# Reading a Minibinder's Interface with an S9 Peptidase

A tryptophan on one of the target's helices meets side chains from both the sheet and the helix of a 77-residue minibinder. Nearby, a target strand pairs with the binder's first strand. The target is a peptidase S9 prolyl oligopeptidase catalytic domain-containing protein from Burkholderiales.

Target sequence: MLLVHGGPWVRGNHWAWQAEPQFYASRGYLVLEVDFRGSAGYGSRHLRAGDKQWGLKMQDDLDDALAWAVKEGLADPRRVCIVGASYGGYAALMGLSRGNVACAVASLGPTDLAKLTSRHWSDVDEESLNFSLPRRLGDPVADAALLAANSPLRLVDKLQAPLLLAYGERDQRVPLAHGTELRDALTAAGRPPEWVVYPGEGHGFYKWEHRRDHWQRIEAFLAQHLAPKN

Starting binder: GDPELEDAMLIRIWPRNPRNPDLVILFTLEFRRNGYITESSAEVFGDPTPADRANALAFLRRLVRRSNARTRRERAQ

Every structure and effect on binding here comes from a model's predictions, and none is measured. Each candidate changes the reference, meaning the best binder so far.

## The binder's sheet and the loop before it

Q: What does I11A, in the binder's first strand, do?

A: Predicted binding is essentially unchanged. Isoleucine rests against target L32 and A65, whereas alanine only grazes target L32 and E33. That bulk appears dispensable, but the starting design remains the reference.

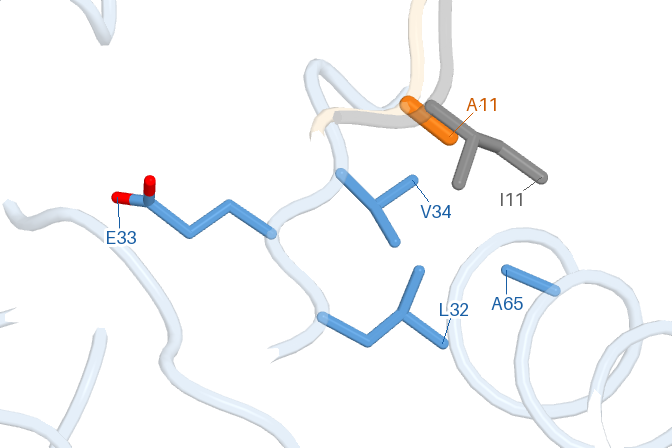
I11A beside target L32, E33, V34 and A65, with the old side chain gray, the new one orange and target residues blue. Each close-up shows one of several predicted models, with close polar atoms joined by dashes; the text counts only contacts that most of the models share.

Q: How does F31N fare in the second strand?

A: It is expected to bind about as well. Phenylalanine lies against target W68, the helix tryptophan, which the smaller, polar asparagine hardly reaches. This ring contact seems to add little, and the change is not kept.

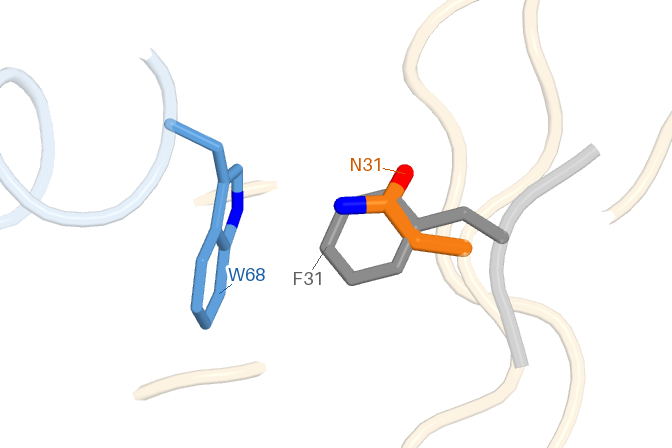
F31N beside target W68.

Q: What about E6W, in the loop before the first strand?

A: It is predicted to diminish binding greatly. Glutamate forms a salt bridge with target R45, which tryptophan cannot do. However, this candidate cannot be placed reliably on the target, so the cause is uncertain.

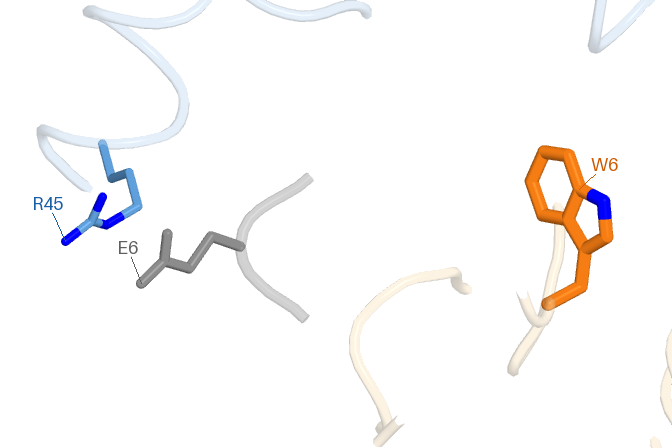
E6W overlaid on the reference pose, near target R45.

Q: Suppose M9L in the first strand comes with N55D in the helix?

A: A far weaker binder is expected. Binder M9 nestles against target V34 and D61, while binder N55 has no consistent partner. With no dependable pose and neither change tried alone, the blame cannot be assigned.

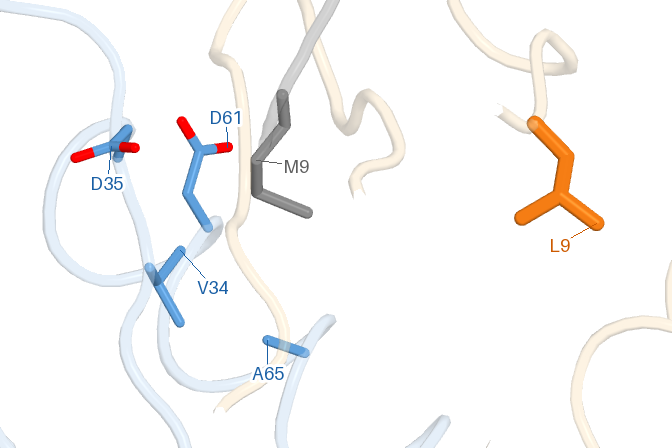
M9L overlaid on the reference pose, with target V34, D35, D61 and A65.

Q: Back in the first strand, what does I11V do?

A: It is predicted to destabilize the complex severely. Isoleucine's contacts with target L32 and A65 give way to an uncertain pose. Since the still smaller alanine is tolerated, lost bulk does not explain this result.

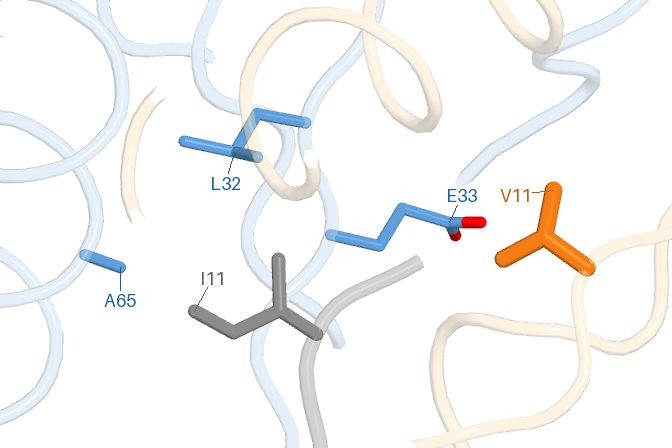
I11V overlaid on the reference pose, with target L32, E33 and A65.

Q: What if R12A in the first strand accompanies R66F in the helix?

A: Predicted binding diminishes sharply, and no reliable pose emerges. In the reference, binder R12 forms salt bridges with target E33 and D35, and binder R66 with target E72. Removing positive partners for these acids is a plausible cause, though the changes cannot be separated.

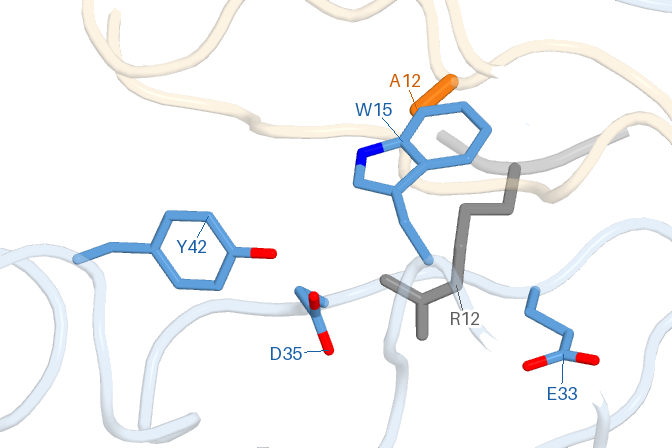
R12A with target W15, E33, D35 and Y42.

Q: How does the loop change D7L compare?

A: It is predicted to boost binding greatly, and this candidate becomes the reference. Aspartate has no lasting contact, but leucine settles against target Y42 and H46, whose rings probably suit a nonpolar neighbor. Binder M9 also gains contact with target D64 and A65.

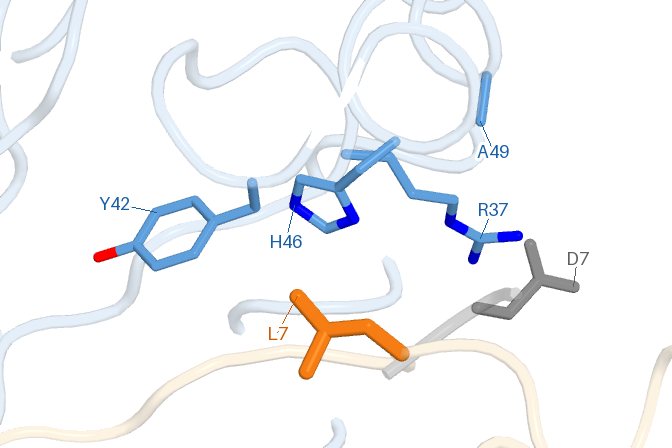
D7L with target R37, Y42, H46 and A49.

Q: And L7A at that same position?

A: This candidate is expected to be a much weaker binder. Alanine meets target D61 instead of Y42 and H46, the pose shifts, and binder A8 replaces L10 in backbone pairing with target D35. Leucine's reach may help hold the strand in register.

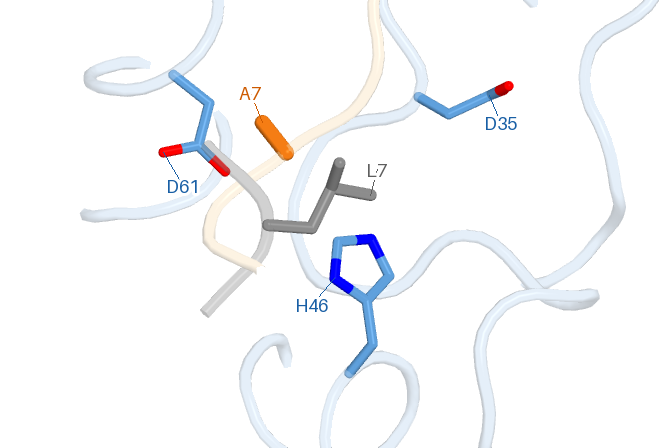
L7A with target D35, H46 and D61, the old binder overlaid on the new pose.

## The binder's helix and the paired strand

Q: What follows from S67E in the helix?

A: The complex is predicted to be strongly destabilized. Like serine, glutamate hydrogen-bonds to target W68, and it adds a salt bridge with target K71. But it also sits near the negative target E72, and binder R66 loses its hydrogen bond to that residue's backbone. Repulsion may outweigh the new attraction.

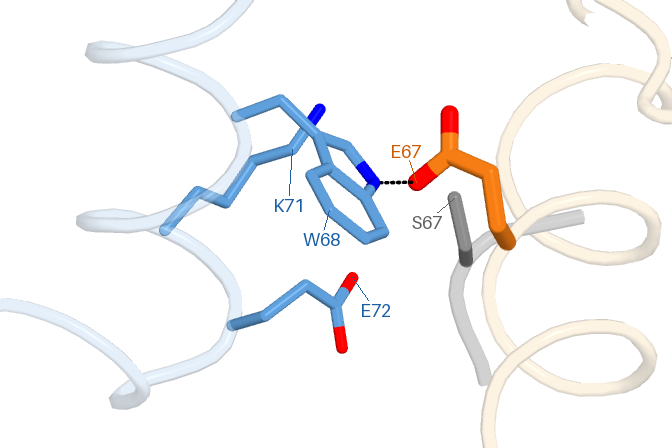
S67E with target W68, K71 and E72.

Q: What does L10V do in the first strand?

A: It is predicted to stabilize the complex and joins D7L in the reference. Both residues pair with the backbone of target D35 and lean on target Y42. Binder I11 now reaches target W68, and binder R12 lies against target E33. Valine's preference for strands may help seat this segment.

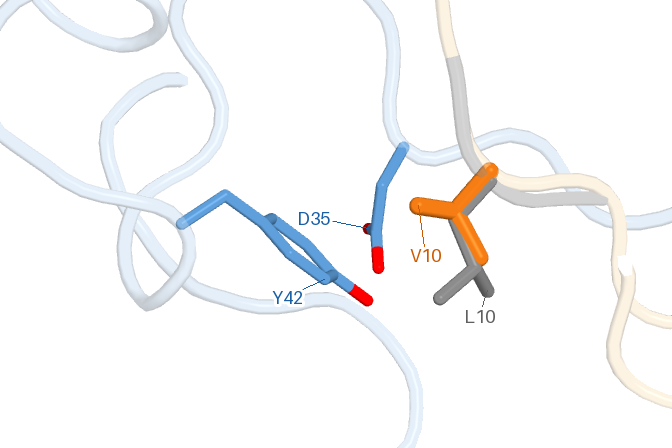
L10V with target D35 and Y42.

Q: How does F59D fare in the helix?

A: Predicted binding holds about level, so the reference stands. Phenylalanine only brushes target L74 and aspartate finds no regular partner, suggesting a peripheral position.

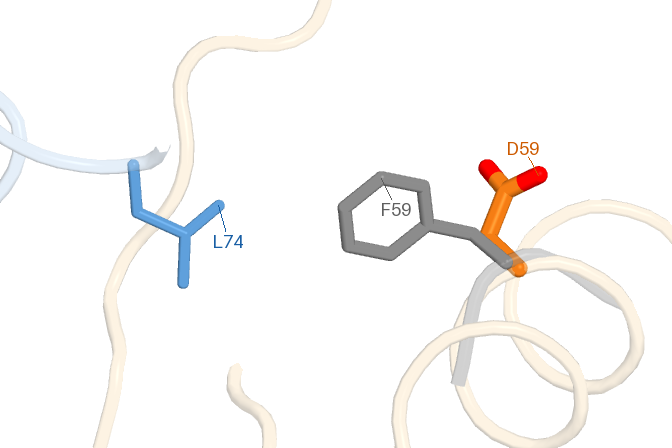
F59D near target L74.

## The loop and the sheet's margins

Q: What happens when E6W in the loop is combined with P15F in the first strand?

A: The pair is expected to make a stronger binder, and both enter the reference. Tryptophan lies against target R45 without the former salt bridge, a contact that suits an aromatic ring and a cation. Proline skims target A25, and phenylalanine skims A25 and Y29. Binder R16 gains a hydrogen bond to the backbone of target S26.

E6W alone greatly diminishes predicted binding in the starting design, so context evidently matters. Neither change can be credited separately here.

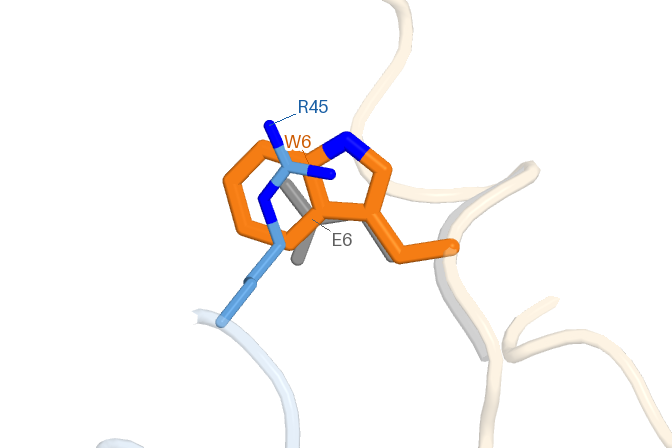
E6W beside target R45.

Q: What about L7M in the loop with V10H in the first strand?

A: Together they are predicted to diminish binding. Methionine gives up leucine's hold on target Y42 and H46, while histidine keeps valine's contacts with target D35 and Y42. The lost loop packing is a likely cause, though histidine may contribute.

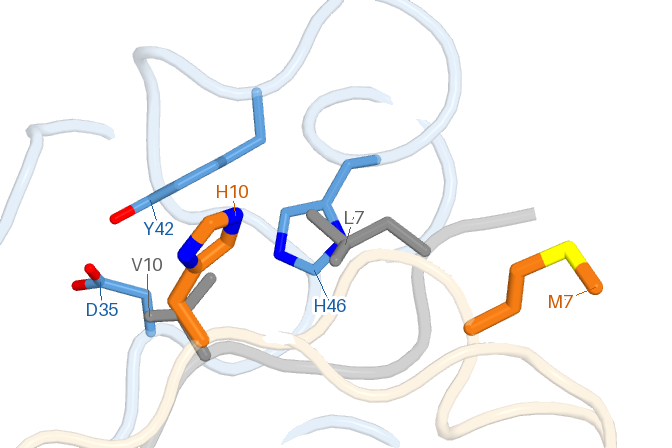
V10H and L7M with target D35, Y42 and H46.

Q: How does F15Y compare, further along the first strand?

A: Little difference in binding is expected. Tyrosine rests on target L30, whereas phenylalanine lightly touches target A25 and Y29. The new contact brings no evident benefit, and binder F15 stays.

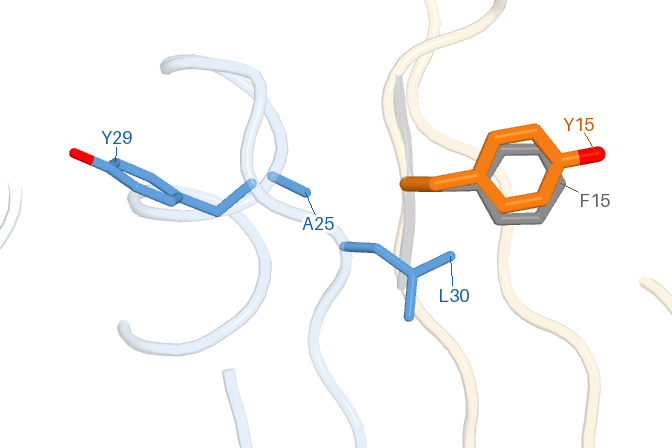
F15Y with target A25, Y29 and L30.

Q: And V10Y in the same strand?

A: A weaker binder is predicted. Tyrosine retains valine's contacts and adds packing against target D35 and H46, but binder L7 loses target Y42 and H46. The large ring seems to displace the leucine from its patch.

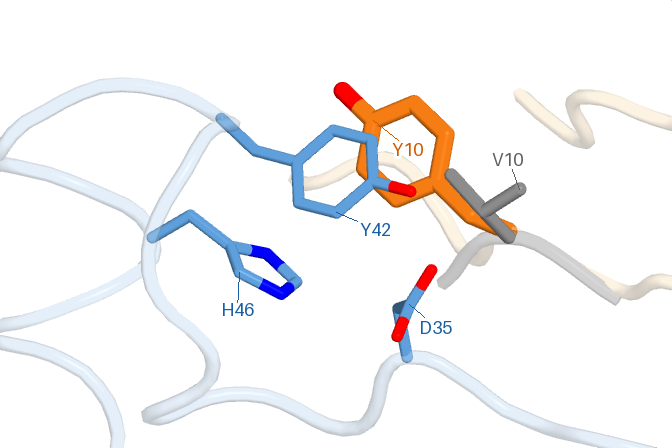
V10Y with target D35, Y42 and H46.

Q: What does F45Y do in the third strand?

A: The predicted stability of the complex hardly moves, and the reference is retained. Either ring sits against target Q22, so the added hydroxyl appears to matter little.

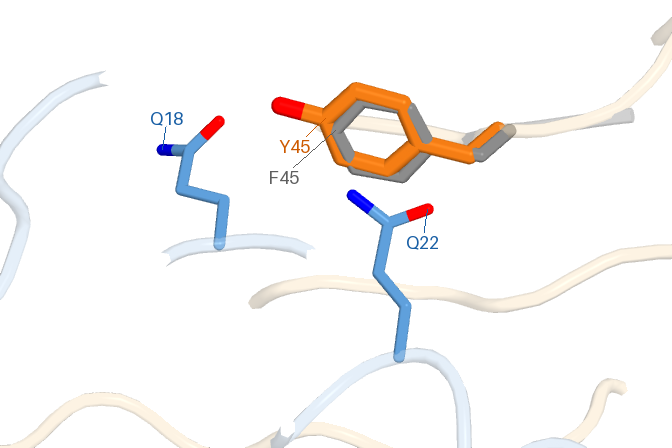
F45Y with target Q18 and Q22.

## The whole interface

The best candidate carries E6W, D7L, L10V and P15F. Its interface is modelled with confidence, and it is expected to be a far stronger binder than the start.

Final binder: GDPELWLAMVIRIWFRNPRNPDLVILFTLEFRRNGYITESSAEVFGDPTPADRANALAFLRRLVRRSNARTRRERAQ

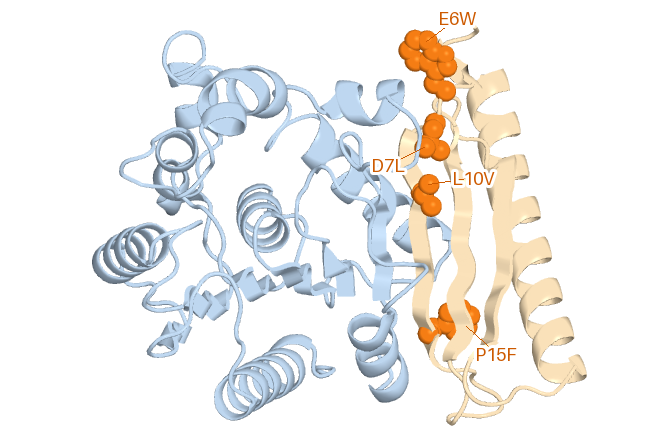
The final complex, with the target pale blue, the binder pale orange and side chains that differ from the start as orange spheres.

The predictions favor a binder strand whose positions 10, 12 and 14 pair with the backbone of target D35, E33 and V31. They favor leucine at binder position 7, against target Y42 and H46, with a compact valine at 10. Aromatic residues at 6 and 15 help as a pair in that setting.

The favored design also keeps M9 against target V34 and the neighboring helix, and arginines at 12 and 66 facing target acids, though these are varied only in paired changes. Binder I13, W14 and L63 supply nonpolar packing that no candidate tests, while a small, polar S67 suits target W68. Binder positions 31, 45 and 59 tolerate the changes tried.

The predictions argue against alanine or aspartate at binder position 7, a bulky ring at 10, valine at 11, and a negative charge at 67 beside target E72.